# Designing a nanobody against a MoaD-related protein

The target is the molybdopterin cofactor biosynthesis MoaD-related C-terminal domain-containing protein from Anaerolineae.

Target sequence: MRVEREIHGVPAWLLEEYLQSLGGEIGEGRIHGRGWEAWIEKIAPYRIGSLSVGRVRLTLEGDPVEIEQILDKLAWKTLRGGG

Starting nanobody, numbered sequentially along the chain: QVQLVESGGGLVQAGGSLRLSCAVSGRTSDLEASGWFRQAPGKEREFVAGILLEIGKTYVADSAKGRFTISRDNAKNSVYLQMDSLKPEDTALYYCAAAETDSIAGMLLEETYDYWGQGTQVTVSS

Here is the predicted structure of the unmutated complex.
Amino acid sequence: MRVEREIHGVPAWLLEEYLQSLGGEIGEGRIHGRGWEAWIEKIAPYRIGSLSVGRVRLTLEGDPVEIEQILDKLAWKTLRGGG
Amino acid sequence: QVQLVESGGGLVQAGGSLRLSCAVSGRTSDLEASGWFRQAPGKEREFVAGILLEIGKTYVADSAKGRFTISRDNAKNSVYLQMDSLKPEDTALYYCAAAETDSIAGMLLEETYDYWGQGTQVTVSS
């Protein structure tokens, strides 16, 4: 199973810290967990008035059950103003 | 345009220490990470350590953990690699590199880095 998400207003290193807190380990340019792996690509930012908002694309690949659990936990940390 | 110049390499006995320096000059405003890579004779270039320049967060390869420390001095536009407890297998040409990424995982990949130094030789005798 492979899913992609655009995440706004969170720098790549912070998202990586979240993934590590969920059991991920950094290696080979990716983050590897039990039954899943992730990687992050920086996307061109967008503007809201005078503010520039950073964007990243998170890709998760692996076991569907593990990916859904990761996405649920990430939504809690990122959508509720994690950071 | 960005230029990187390494210094501090040399010959040292096993168990010794060296401090490598990387002077970064030019248009540095977009740089977000710097890293050290090394290449031993007959081997592929490998990641050693990286640092996110703004926040100072670091990552060190397993082969160097506990022995090597990366740091930076943003006022001097410089990055340092302190190498302690050196072993003969640390013998290599050491490169400083810089990138516009703020990804920790991305720092491990050669293709992430747009700017490279010429390298400084470190030789560890037994």

All structures and binding outcomes here are computed predictions, not measurements.

## The binder's loops at the target's helix

Should Tyr59Arg, Ser103Arg and Leu108Phe be kept or tossed? Tossed; predicted binding is far worse. In the starting design, our first parent, Tyr59 in CDR2 hydrogen-bonds to the backbone of the target's Ile26 and rests against it. In CDR3, Ser103 hydrogen-bonds to the target's Glu16, while Leu108 lies against its Ile26 and Gly27. The variant has no reliable docked position, so the loss cannot be traced to one mutation.

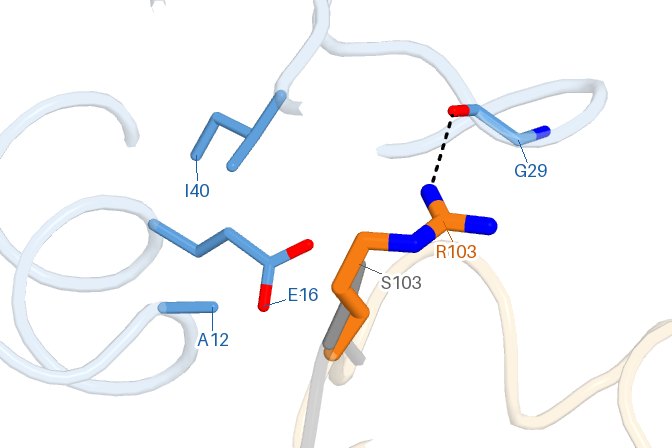
Ser103Arg near the target's Ala12, Glu16, Gly29 and Ile40, with the old side chain gray, the new one orange and target residues blue. Throughout, dashed lines are the polar contacts of just the one model drawn; the text follows the consensus of the predictions, so the two can differ.

True or false: with Leu52Tyr and Ile104Val, the binder is no longer predicted to bind as well as the parent? True, and by a wide margin. Leu52 in CDR2 and Ile104 in CDR3 both press on the target's helical Trp13. Ile104 also touches its Ile26 and makes a backbone hydrogen bond to its Glu16. No convincing complex emerges. Tyrosine might crowd the tryptophan, or valine might cover it poorly; this round cannot say which.

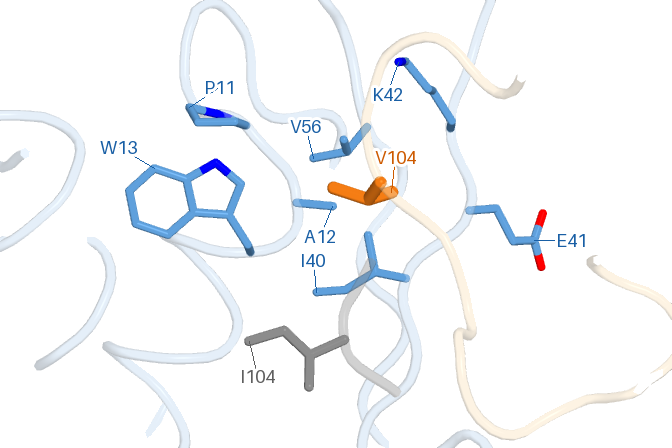
Ile104Val laid onto the parent's pose, near the target's Ala12, Trp13 and Ile40.

Does Asp102Trp make the binder less effective at binding the target? Yes, it is predicted to be less effective. Asp102 in CDR3 lies against the target's Trp13, and their backbones share a hydrogen bond. Tryptophan keeps the packing but loses the bond, and the pose shifts. Despite some new packing elsewhere, the binder's Glu32 loses its salt bridge to the target's Lys42, and Ser103 its bond to Glu16. The large ring probably pushes the loop out of place.

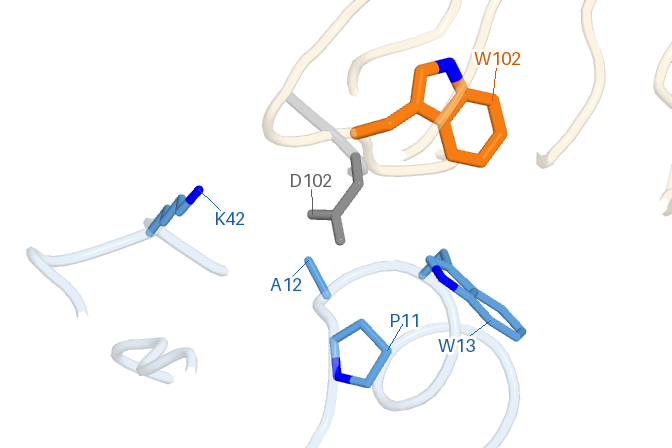
Asp102Trp beside the target's Pro11, Ala12, Trp13 and Lys42.

Would the variant with Ile55Asn, Glu100Tyr and Asp102Asn bind more weakly than the parent, or more strongly? Probably neither; the predictions are about equal, and the parent stays. In CDR2, Asn55 only grazes the target's Trp13, which Ile55 packed against. In CDR3, Tyr100 forms a backbone hydrogen bond to the target's Lys42, which Glu100 hardly reached. Asn102, close to aspartate in shape, keeps the backbone bond with Trp13 and adds a bond to the target's Ala12 backbone. Gains and losses may cancel.

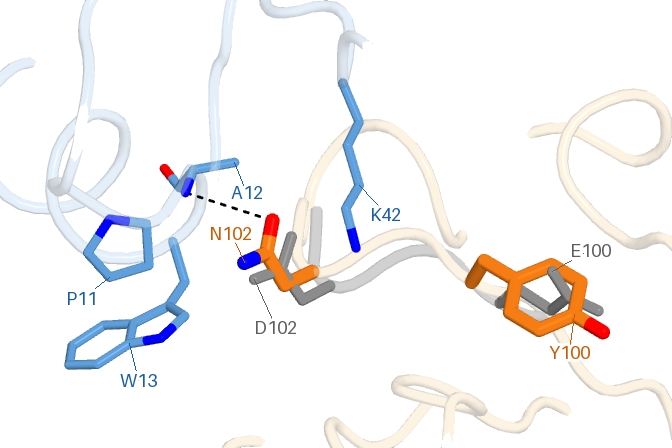
Asp102Asn and Glu100Tyr near the target's Ala12, Trp13 and Lys42.

## CDR3 and the target's neighboring strands and loop

Are Tyr59Phe, Ser103Tyr and Leu109Lys worth keeping? No; modelled binding worsens. Phe59 lacks the hydroxyl of tyrosine and loses its hold on the target's Ile26. Tyr103 gives up serine's hydrogen bond to the target's Glu16, instead packing against Glu16, Trp39 and Ile40 and bonding to the Gly29 backbone. Lys109 in CDR3 touches the target's Gly29 as leucine did. The new contacts, including a salt bridge from the binder's Asp102 to Lys42, apparently do not repay those lost.

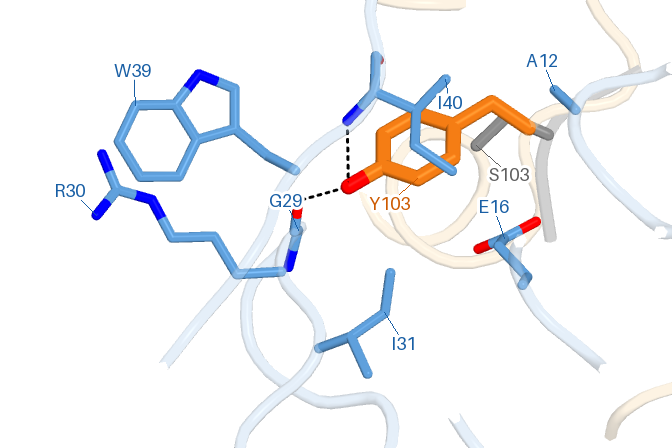
Ser103Tyr among the target's Glu16, Gly29, Trp39 and Ile40.

True or false: Leu109Tyr leaves the binder with weaker predicted binding than the parent? False; it does about as well, and the parent is retained. Leu109 meets the target's loop at Gly29, and the tyrosine ring extends that contact to Glu28. Elsewhere, the binder's Ile104 gains packing on Glu16 while Tyr59 loses it on Ile26. This position seems to have room for a ring without profiting from one.

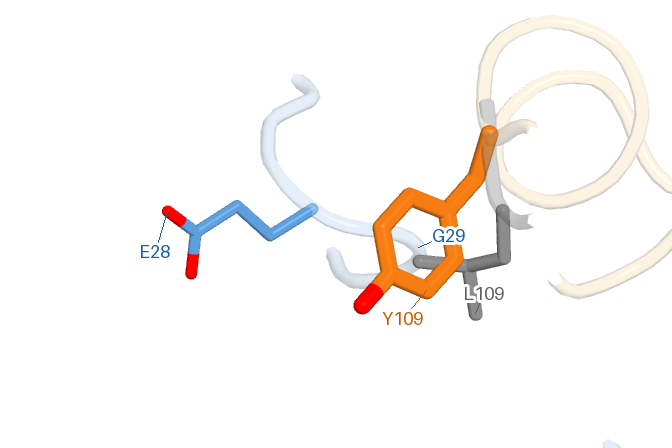
Leu109Tyr beside the target's Glu28 and Gly29.

Do Asp102Val and Ile104Trp make the binder less effective? Yes, far less, according to the prediction. Both parent residues lie against the target's Trp13 and use their backbones for hydrogen bonds, Asp102 to Trp13 and Ile104 to Glu16. The variant finds no dependable pose. Branched valine could distort the loop, and tryptophan may be too large for the space by the target's Trp13 and Ile26, but neither is tested alone.

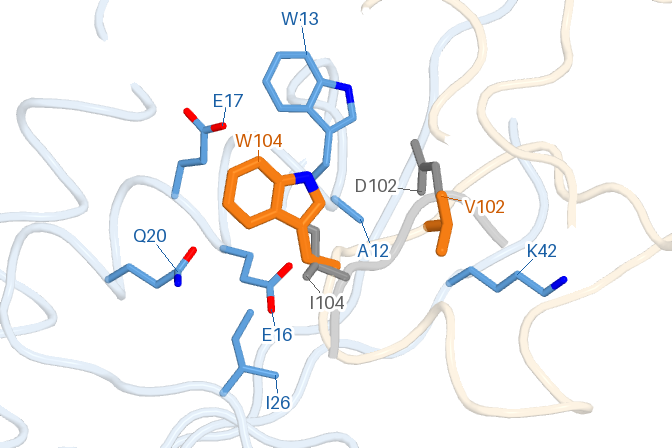
Ile104Trp and Asp102Val near the target's Trp13, Glu16, Ile26 and Lys42.

Would Glu100Tyr, Ser103Ile and Ile104Val together weaken or strengthen binding? Weaken it greatly, the modelling suggests. Tyr100 makes no lasting contact this time, and Val104 preserves isoleucine's contacts with the target's Trp13, Ile26 and Glu16. Ile103 lies against the target's Ile40, Glu41 and Lys42 but has no hydroxyl to offer Glu16. That missing hydrogen bond is a plausible cause, though the three mutations are not separated.

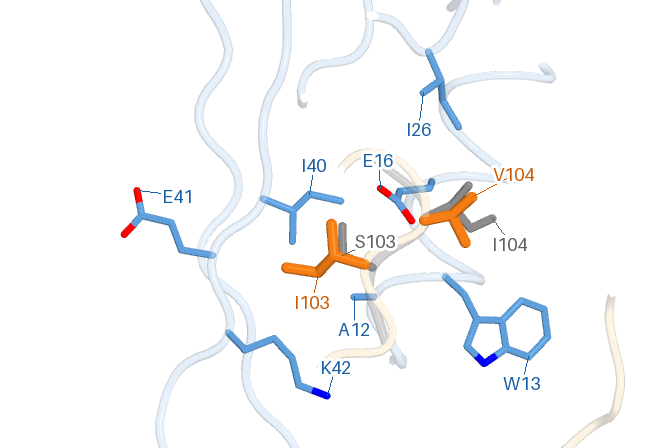
Ile104Val and Ser103Ile near the target's Trp13, Glu16, Ile26 and Ile40.

Keep or toss Tyr59Trp, Asp102Arg and Ala105Gly? Toss; computed binding falls sharply. In the parent, Ala105 in CDR3 nestles against the target's Gly29 and Arg30, with a backbone hydrogen bond to Glu16. Glycine removes its methyl group and may loosen the loop, while larger side chains replace Tyr59 at the target's Ile26 and Asp102 at its Trp13. With no trustworthy pose, these remain possible explanations only.

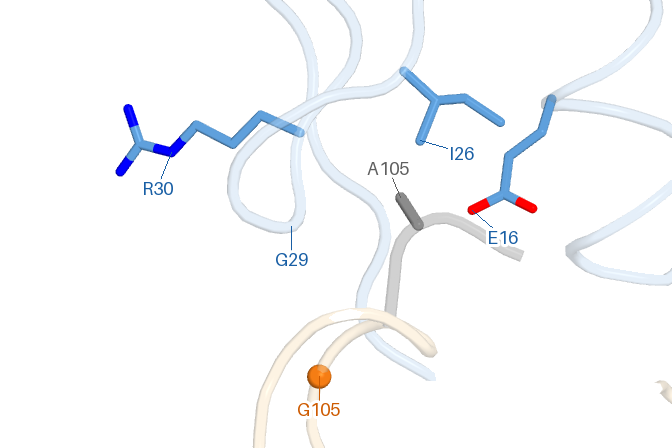
Ala105Gly laid onto the parent's pose, near the target's Glu16, Ile26, Gly29 and Arg30.

True or false: with Gly106Leu, the binder is expected to fall short of the parent? False; predicted binding improves, and this variant becomes the parent. Gly106 in CDR3 only brushes the target's Glu16, and leucine just as lightly brushes its Gly29 and Ile40. The binder's Leu109 also gains contact with the target's Glu28. Such small changes hardly explain the gain; replacing a flexible glycine may steady the loop.

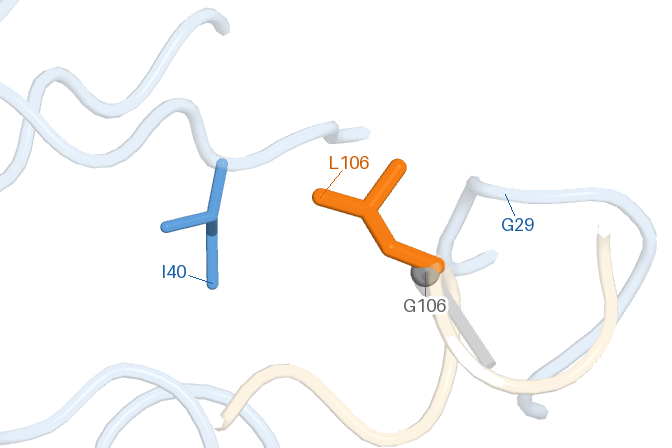
Gly106Leu near the target's Gly29 and Ile40.

Does Ala105Asn make the binder less effective? Yes, predicted binding is much weaker. Asparagine keeps alanine's contacts with the target's Glu16, Gly29 and Arg30, adds packing on Ile26, and forms new hydrogen bonds to Glu16 and the Gly27 backbone. However, the parent's backbone-to-backbone bond with Gly29 disappears. The larger polar group may fit badly in a snug site, so extra contacts need not mean a better interface.

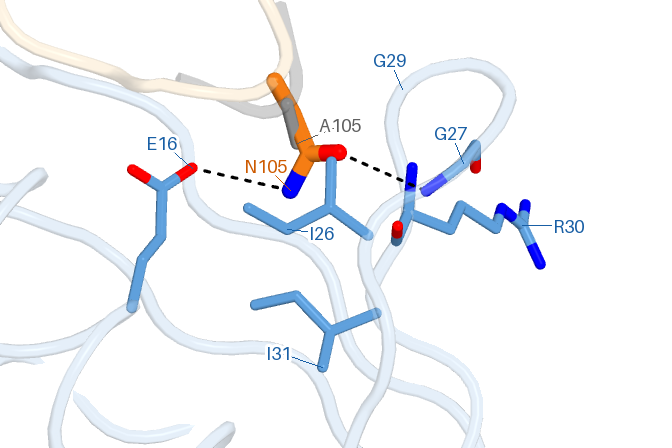
Ala105Asn among the target's Glu16, Ile26, Gly27, Gly29 and Arg30.

## The flanks and center of CDR3

Would the variant with Ala99Leu and Thr112Ser bind more weakly or more strongly than the parent? More strongly, by prediction, so both mutations carry forward. Neither CDR3 position holds contact with the target before or after. Yet the binder's Glu100 gains a backbone hydrogen bond to the target's Lys42, Thr101 packs against that lysine, and Asp102 bonds to the Ala12 backbone. In CDR2, Lys57 and Tyr59 lose packing on the target's Glu17 and Ile26. The pair probably acts by adjusting how CDR3 sits.

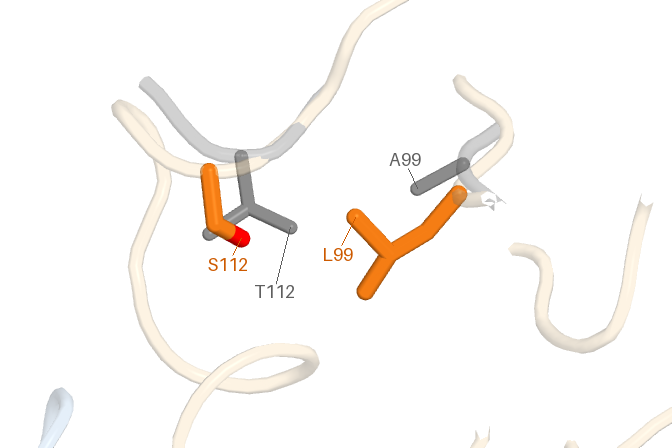
Ala99Leu and Thr112Ser, with no target residue close enough to be drawn.

Should Leu52His, Ser103Arg and Leu108Gly stay or go? Go; predicted binding is far poorer. The binder trades its hydrophobic Leu52 at the target's Trp13 for a polar ring, replaces the serine that bonds to Glu16, and removes the side chain lying on Gly27 and Glu28. No credible complex results. Arginine could in principle pair with Glu16, but both variants containing Arg103 fare badly, each alongside other mutations.

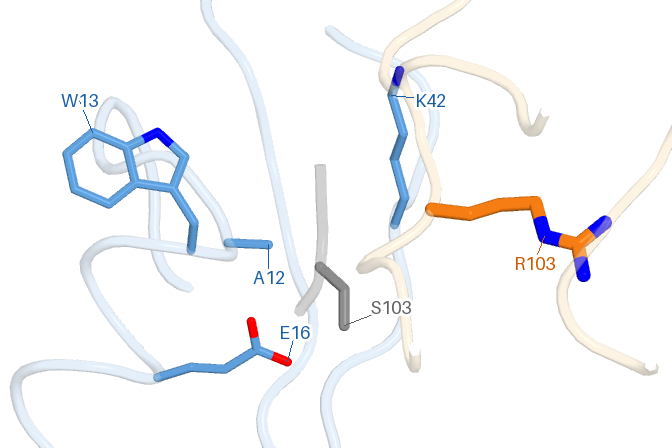
Ser103Arg laid onto the parent's pose, near the target's Ala12, Trp13, Glu16 and Lys42.

True or false: Glu100Thr lowers predicted binding relative to the parent? False; it is essentially unchanged, and Glu100 stays. Both residues hydrogen-bond to the target's Lys42 through their own backbone. That likely explains why the negative charge is dispensable, even near a lysine.

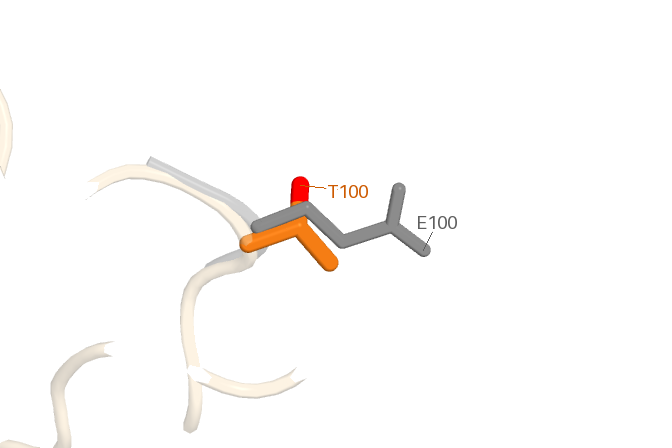
Glu100Thr, with no target residue close enough to be drawn.

Do Ser34Gly, Ile104Val and Asp114Asn make the binder less effective? No, it is predicted to be more effective, and all three enter the parent. Positions 34 in CDR1 and 114 in CDR3 have no steady contact with the target in either form. Val104 loses packing on the target's Glu16 but keeps its backbone bond there and still lies against Trp13 and Ile26. The contacts do not explain the gain. Valine is evidently tolerated in this setting, which casts suspicion on its companion mutations in earlier rounds.

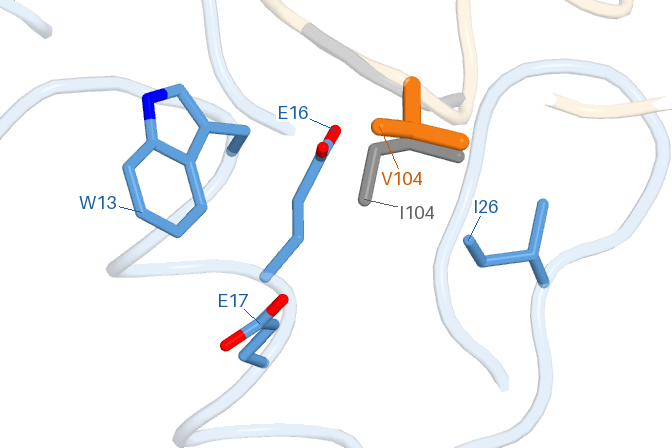
Ile104Val near the target's Trp13, Glu16, Glu17 and Ile26.

Would the Asp102Tyr variant bind more weakly than the parent, or more strongly? Far more weakly, the prediction says, so it is dropped. Asp102 now fits against the target's Ala12 and Trp13 and hydrogen-bonds to both backbones. With tyrosine, no reliable pose remains. As with tryptophan, a bulky ring seems incompatible with this close approach to the helix.

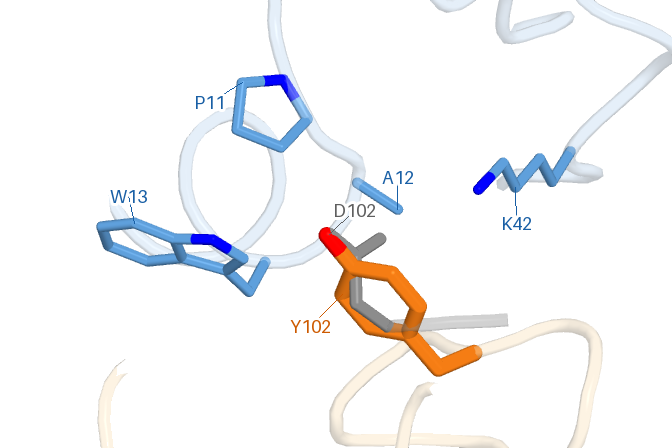
Asp102Tyr beside the target's Pro11, Ala12, Trp13 and Lys42.

## What the target asks of a binder

The best design carries Ser34Gly, Ala99Leu, Ile104Val, Gly106Leu, Thr112Ser and Asp114Asn. It is predicted to bind far better than the starting nanobody, with a confidently modelled interface.

Its sequence: QVQLVESGGGLVQAGGSLRLSCAVSGRTSDLEAGGWFRQAPGKEREFVAGILLEIGKTYVADSAKGRFTISRDNAKNSVYLQMDSLKPEDTALYYCAALETDSVALMLLEESYNYWGQGTQVTVSS

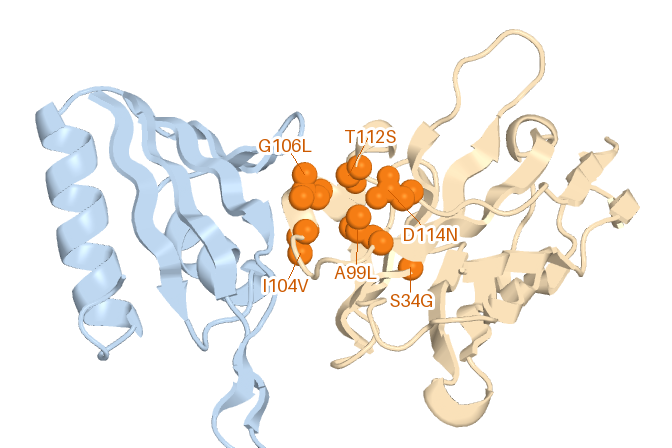
The whole final complex, with the target pale blue, the binder pale orange and side chains that differ from the start as orange spheres.

The predictions favor aliphatic side chains around the target's Trp13, supplied by the binder's Leu52, Ile55 and either valine or isoleucine at 104, which also reaches the target's Ile26. Salt bridges flank this patch, from the binder's Glu32 to Lys42 and from its Lys57 to Glu17.

At the center of CDR3, they favor compact residues that permit close hydrogen bonding. Position 102 suits aspartate, or possibly asparagine, against the target's Ala12 and Trp13. Serine at 103 bonds to the target's Glu16, as do the backbones of 104 and 105, and alanine at 105 fits against its Gly29 and Arg30. The edges are more forgiving, accepting threonine at 100 and tyrosine at 109.

The predictions disfavor aromatic rings at 102 and asparagine at 105. Every variant replacing Ser103 or Leu52 also does worse, though always with other mutations present. The modelled gains come from variants that preserve the central hydrogen bonds and mostly change residues with little or no target contact, such as the leucine introduced at 106.